Scientist: The target is a T-box domain-containing protein from a Thermoprotei archaeon: MNPQYFPGRGFWGQSFQQIPPLPPPPPGVERVVTTVDSNTGLTSPISFRFARAPFIAVVDISEKSIKNLKIISNPYAGALRGAGMGLGQWIVSSRASAVIASRLGPNIGFVLQQAGVKVFFVPPGTPLREALKQTGLVEL

The starting nanobody, numbered sequentially along its chain, is: EVQLVESGGGLVQAGGSLRLSCAASGSIFSVYIMGWYRQAPGKQRVVVASIDDRDLTYYSNSVKGRFTISRDNAKNTVYLQMNSLKPEDTAVYYCWLLDSDDREYWGQGTQVTVSS

Colleague: All structures and binding effects here are predicted rather than measured, and may be mistaken.

Scientist: Would S100Y, in the binder's CDR3 loop, be a step backward?

Colleague: No, the prediction is more like standing still. The starting design has no reliable placement on the target. Y100 rests against target P106 and hydrogen bonds through its backbone to N107, but without a clear benefit. The starting design remains the template, the best so far and the base for further edits.

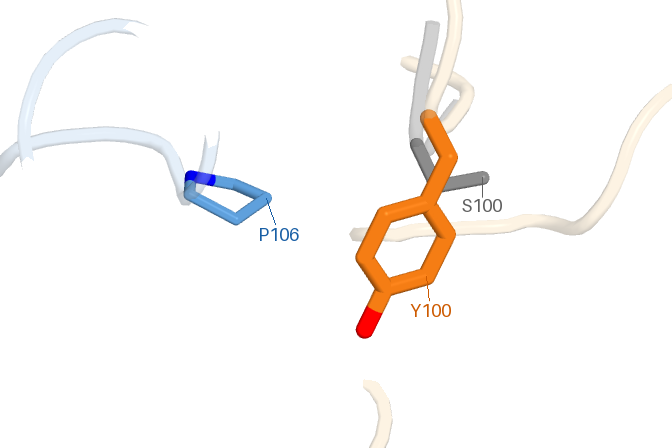
S100Y beside target P106, with the old side chain gray, the new one orange and target residues blue. In every panel, a dashed line is a polar contact in that particular model; the text counts only contacts that most of the models share.

Scientist: Quick check on I33V in CDR1 with S100D: gain, loss, or wash?

Colleague: A predicted loss. The edits shorten a hydrophobic side chain and add a negative charge. Neither this design nor the template docks convincingly, so contacts cannot tell us why.

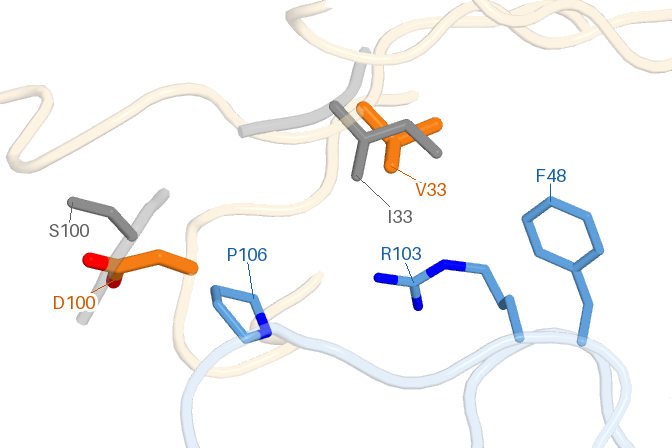
I33V and S100D with target F48, R103 and P106.

Scientist: Does Y32N in CDR1, with D101S in CDR3, give stronger binding than the template?

Colleague: No, modelled binding weakens. An aromatic ring and a carboxylate give way to small, neutral polar groups. The binding mode stays uncertain, and this pair alone cannot show which edit matters.

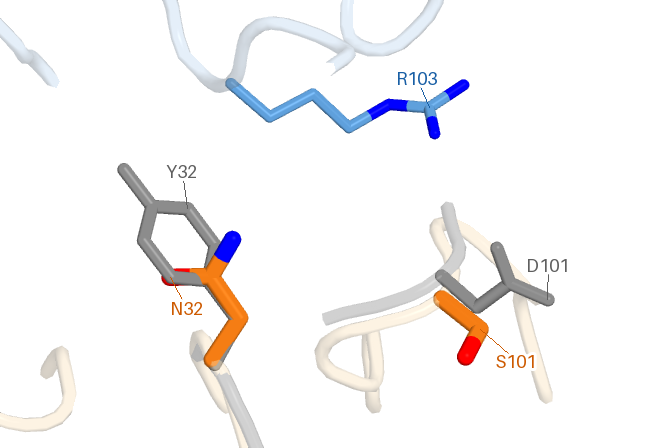
Y32N and D101S near target R103, with the old binder laid onto the new pose.

Scientist: Is W96Y with D102H, both in CDR3, a favourable change?

Colleague: No, it is predicted to be unfavourable. One edit shrinks an aromatic side chain and the other removes a negative charge, but there is no dependable pose to explain the decline.

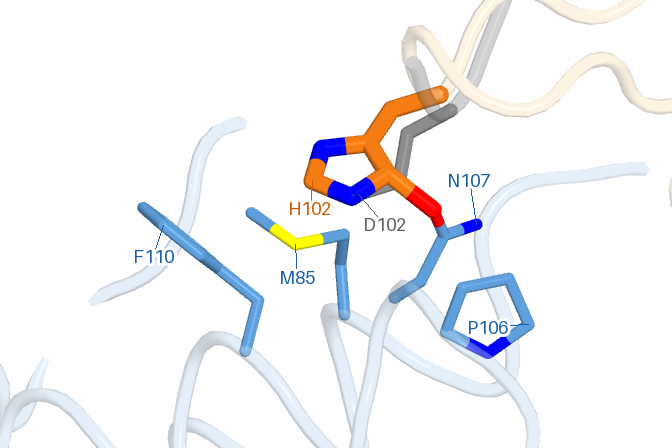
D102H with target M85, P106, N107 and F110, the old binder laid onto the new pose.

Scientist: What impact does Y58S, in CDR2, have on binding strength?

Colleague: Computed strength decreases. Serine keeps a hydroxyl but gives up the ring. Lost packing surface is a possible cause, though the placement is too uncertain to name a partner.

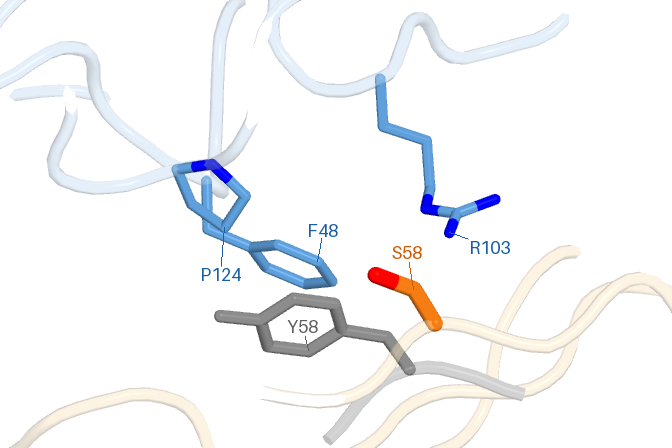
Y58S with target F48, R103 and P124.

Scientist: Would Y58H be a step backward?

Colleague: Yes, predicted binding worsens, again without a trustworthy pose. Histidine offers a ring, though a smaller and more polar one. Both replacements fall short, which suggests that tyrosine's larger surface is useful here.

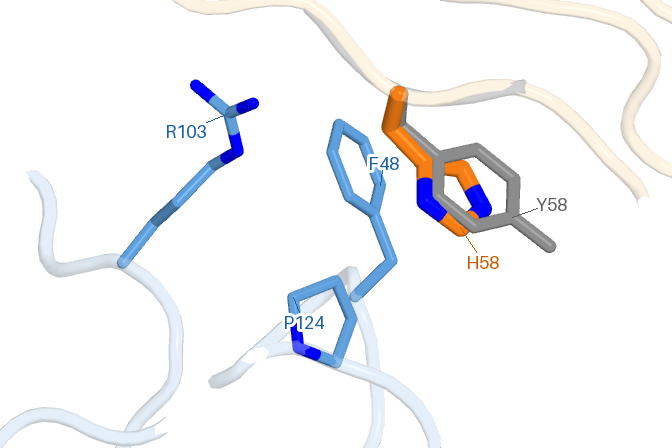
Y58H with target F48, R103 and P124, the old binder laid onto the new pose.

Scientist: And Y32N by itself: gain, loss, or wash?

Colleague: A loss in the model. No reliable contacts explain it, but this edit is evidently costly without D101S. The template is still the starting design.

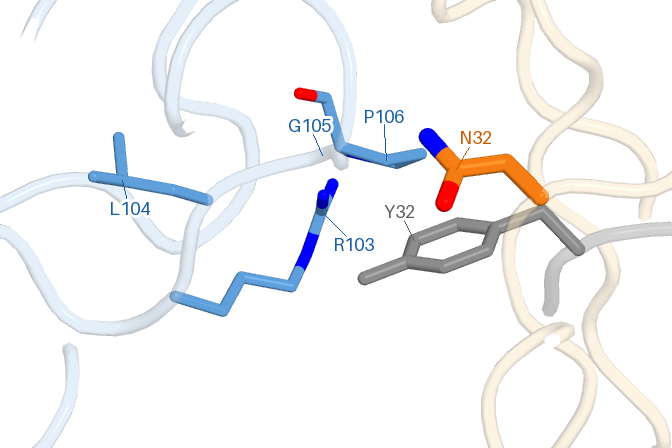
Y32N with target R103, L104, G105 and P106.

Scientist: Does I33M, together with R103E in the binder's CDR3, bring stronger binding?

Colleague: Yes, far stronger binding is predicted, and the nanobody now takes up a defined position. Its M33 lies against target R103. Its E103 lies along target R81 and hydrogen bonds to the backbone of G82.

These target loops are rich in arginine, so trading a positive side chain for a negative one plausibly relieves repulsion. Flexible methionine may also fit an arginine's hydrocarbon stem better than branched isoleucine does. The edits arrive together, so neither gets sole credit, and both enter the new template.

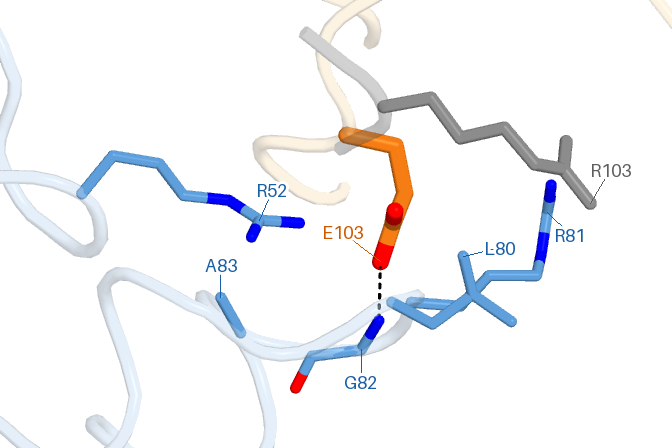
Binder R103E with target R52, L80, R81, G82 and A83.

Scientist: Is S100P with E103K favourable for binding?

Colleague: No, the prediction is strongly unfavourable. Binder P100 keeps serine's backbone hydrogen bond to target N107 and adds contact with P106. Binder K103 bonds to the backbone of target L80, giving up glutamate's contacts with R81 and G82.

Elsewhere, binder D102 loses its hydrogen bond to the target's G105 backbone, while gaining contact with A51 and a backbone hydrogen bond to R52. Binder Y32 gains a bond to the target's L104 backbone. The new contacts apparently do not compensate. A positive charge near the arginines is a likely problem, though proline's rigidity could contribute.

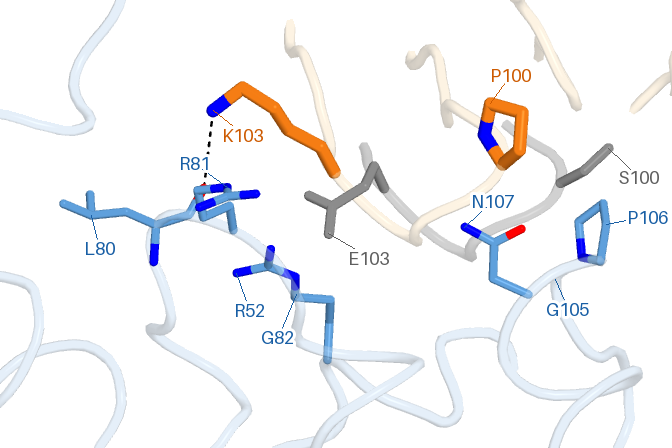
S100P and E103K with target R52, L80, R81, G82, G105, P106 and N107.

Scientist: How does D99Q with S100T, both in CDR3, affect binding strength?

Colleague: Predicted strength drops sharply. In the template, binder D99 only grazes target G105, and binder S100 bonds backbone to backbone with N107. After the edits, the pose becomes unreliable. Those contacts hardly explain so large a fall, although the lost charge or threonine's branching might disturb the loop.

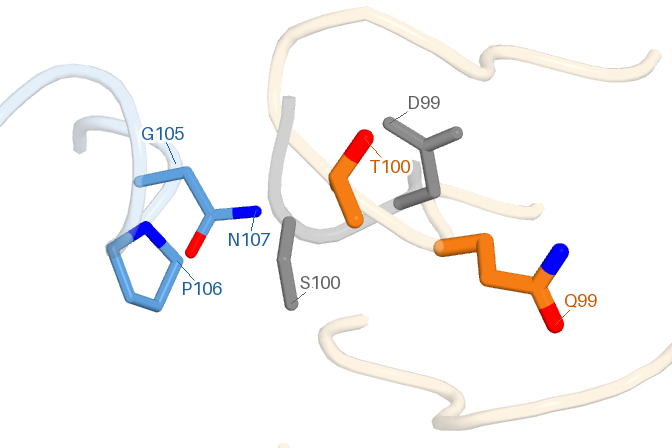
D99Q and S100T with target G105, P106 and N107, the variant laid onto the earlier design's pose.

Scientist: Would S100Y be a step backward on the current template?

Colleague: No, it is a predicted step forward. Binder Y100 keeps the backbone hydrogen bond to target N107 and adds packing against the helix residues P106 and N107. Aromatic rings often sit well against proline. Binder E1 also gains a salt bridge to target R81, while binder Y32 loses contact with L104.

The same edit is neutral on the starting design, so the ring seems to pay off only once I33M and R103E are present. S100Y joins them in the template.

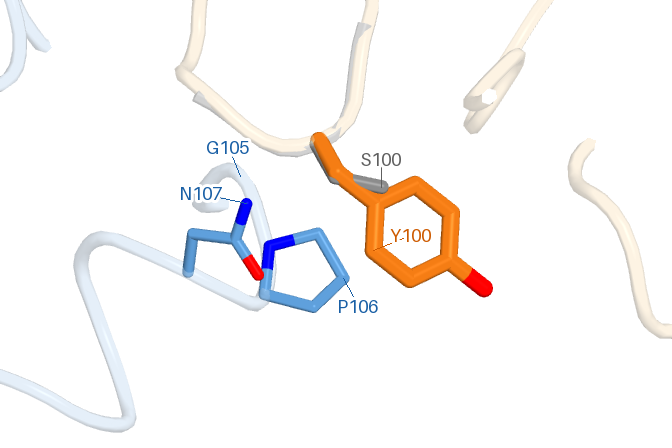
S100Y with target G105, P106 and N107.

Scientist: Y32D with D102K: gain, loss, or wash?

Colleague: A large predicted loss. In the template, binder Y32 covers target G105 and P106. Binder D102 forms a salt bridge with target R103, nestles against G105 and hydrogen bonds to its backbone. The edited design has no credible pose. Aspartate lacks the ring's packing surface, and lysine puts a like charge where an arginine needs a partner, so either could be responsible.

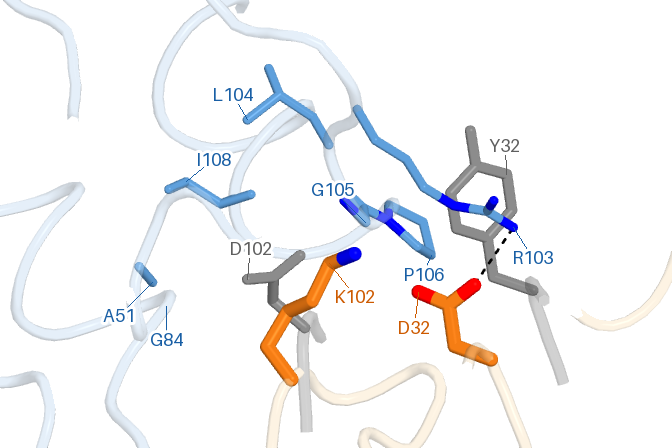
Y32D and D102K with target A51, G84, R103, L104, G105, P106 and I108.

Scientist: Does S50Y, in CDR2, strengthen binding over the template?

Colleague: No, computed binding weakens. Binder S50 only brushes target F48, whereas Y50 presses against it. However, binder V47 and Y58 both lose contact with F48, and Y58 also loses target P124. The bulky ring seems to crowd out neighbours that already serve this hydrophobic patch, so serine stays.

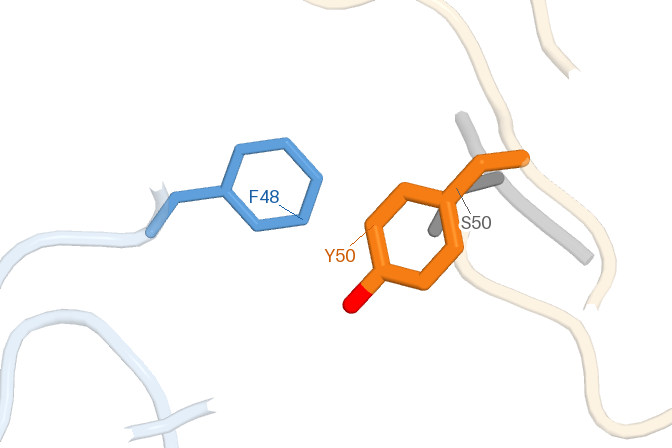
S50Y beside target F48.

Scientist: Is L98I with E104R, both in CDR3, favourable?

Colleague: No, it is highly unfavourable in the model. The template's L98 leans on target R103, while its E104 forms salt bridges with target R49 and R103 and touches R52. After the edits, no dependable arrangement remains. Adding an arginine among three others probably turns attraction into repulsion, though isoleucine's different branching may matter too.

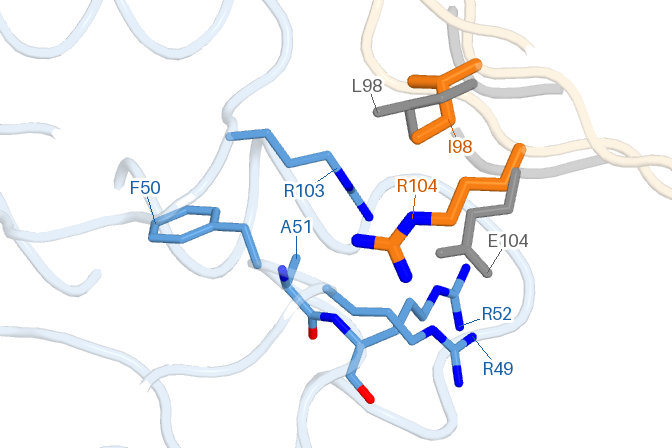
L98I and E104R with target R49, F50, A51, R52 and R103, the variant laid onto the earlier design's pose.

Scientist: What is the impact of L98E with E103W?

Colleague: Expected binding strength falls steeply, and the placement becomes uncertain. In this template, binder E103 packs along target R81, forms a salt bridge with it and bonds to the G82 backbone. Tryptophan cannot make that salt bridge. Glutamate at binder position 98 might seem suited to target R103, but leucine's contact there is packing, and binder D102 and E104 already pair with that charge. The two effects cannot be separated.

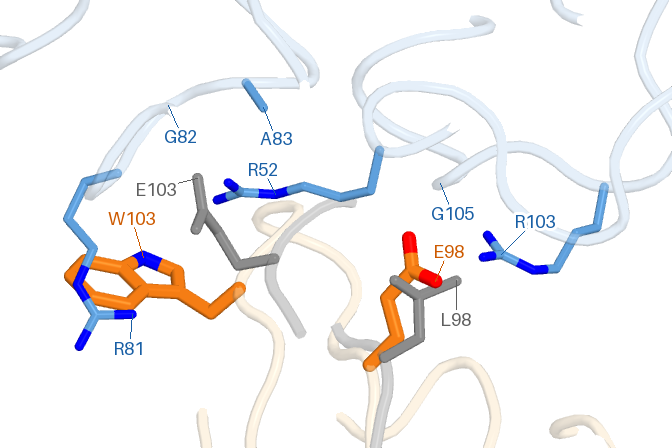
L98E and E103W with target R52, R81, G82, A83, R103 and G105, the variant laid onto the earlier design's pose.

Scientist: Would L98F with E104P be a step backward?

Colleague: Yes, a long step backward in the prediction, with no convincing pose. Proline cannot reproduce glutamate's salt bridges to target R49 and R103, and it constrains the loop. Phenylalanine may be too large for leucine's place against target R103. Every design that changes binder L98 also removes a glutamate, so leucine's own importance remains unclear.

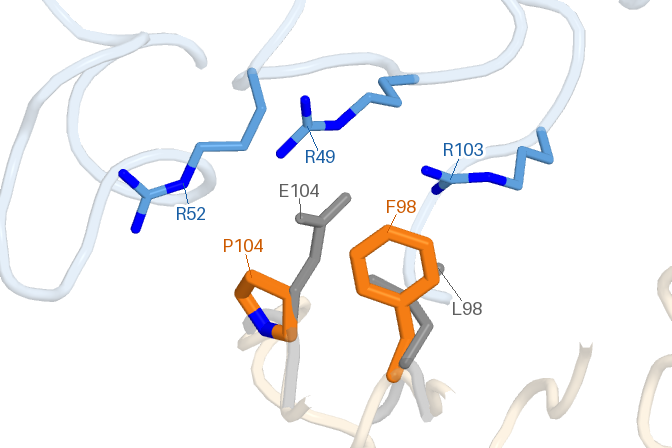
L98F and E104P with target R49, R52 and R103, the variant laid onto the earlier design's pose.

Scientist: And Y32T with D102Y: gain, loss, or wash?

Colleague: A heavy modelled loss, leaving the binding mode unresolved. Threonine offers much less surface than binder Y32 presents to target G105 and P106. Tyrosine cannot replace binder D102's salt bridge to target R103, and may be too bulky beside G105. Either edit could account for the result.

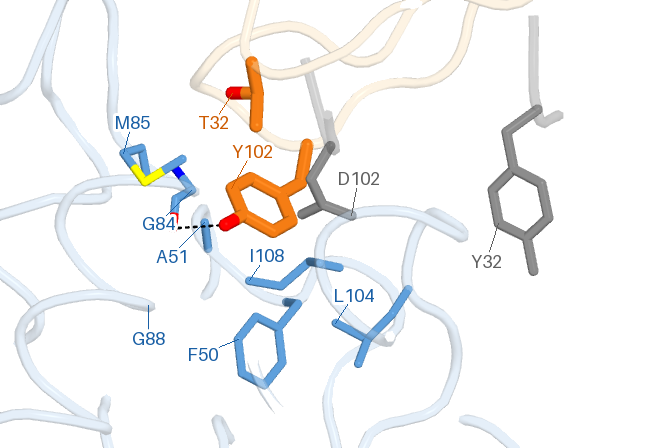
Y32T and D102Y with target F50, A51, G84, M85, G88, L104 and I108.

Scientist: Which design comes out best overall?

Colleague: The template carrying I33M, R103E and S100Y. It is predicted to bind far better than the starting design, with moderate confidence in its interface. Its sequence is: EVQLVESGGGLVQAGGSLRLSCAASGSIFSVYMMGWYRQAPGKQRVVVASIDDRDLTYYSNSVKGRFTISRDNAKNTVYLQMNSLKPEDTAVYYCWLLDYDDEEYWGQGTQVTVSS

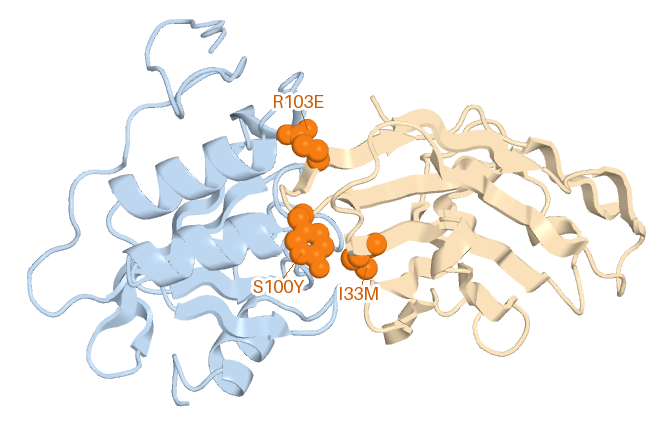
The whole final complex, with the target pale blue, the binder pale orange and side chains that differ from the start as orange spheres.

Scientist: What does this target want from a binder?

Colleague: The predictions favour an acidic CDR3 facing the target's arginines. Binder D102 pairs with target R103, binder E103 with R81, and binder E104 with R49 and R103. Binder E1 and Y105 add contacts to target R81, while M33 and L98 supply hydrophobic packing against target R103.

Around target G105, P106 and N107, they favour tyrosines at binder positions 32 and 100, with binder D101 hydrogen bonding to N107. Target F48 is served by the binder's hydrophobic Y37, V47, Y58 and W96, with a small residue at position 50 apparently leaving them room.

They argue against adding bulk at binder position 50, shrinking Y32 or Y58, and putting positive or neutral residues at positions 102 to 104. That last warning rests on paired edits, so the overall charge pattern is better supported than the role of any single acid.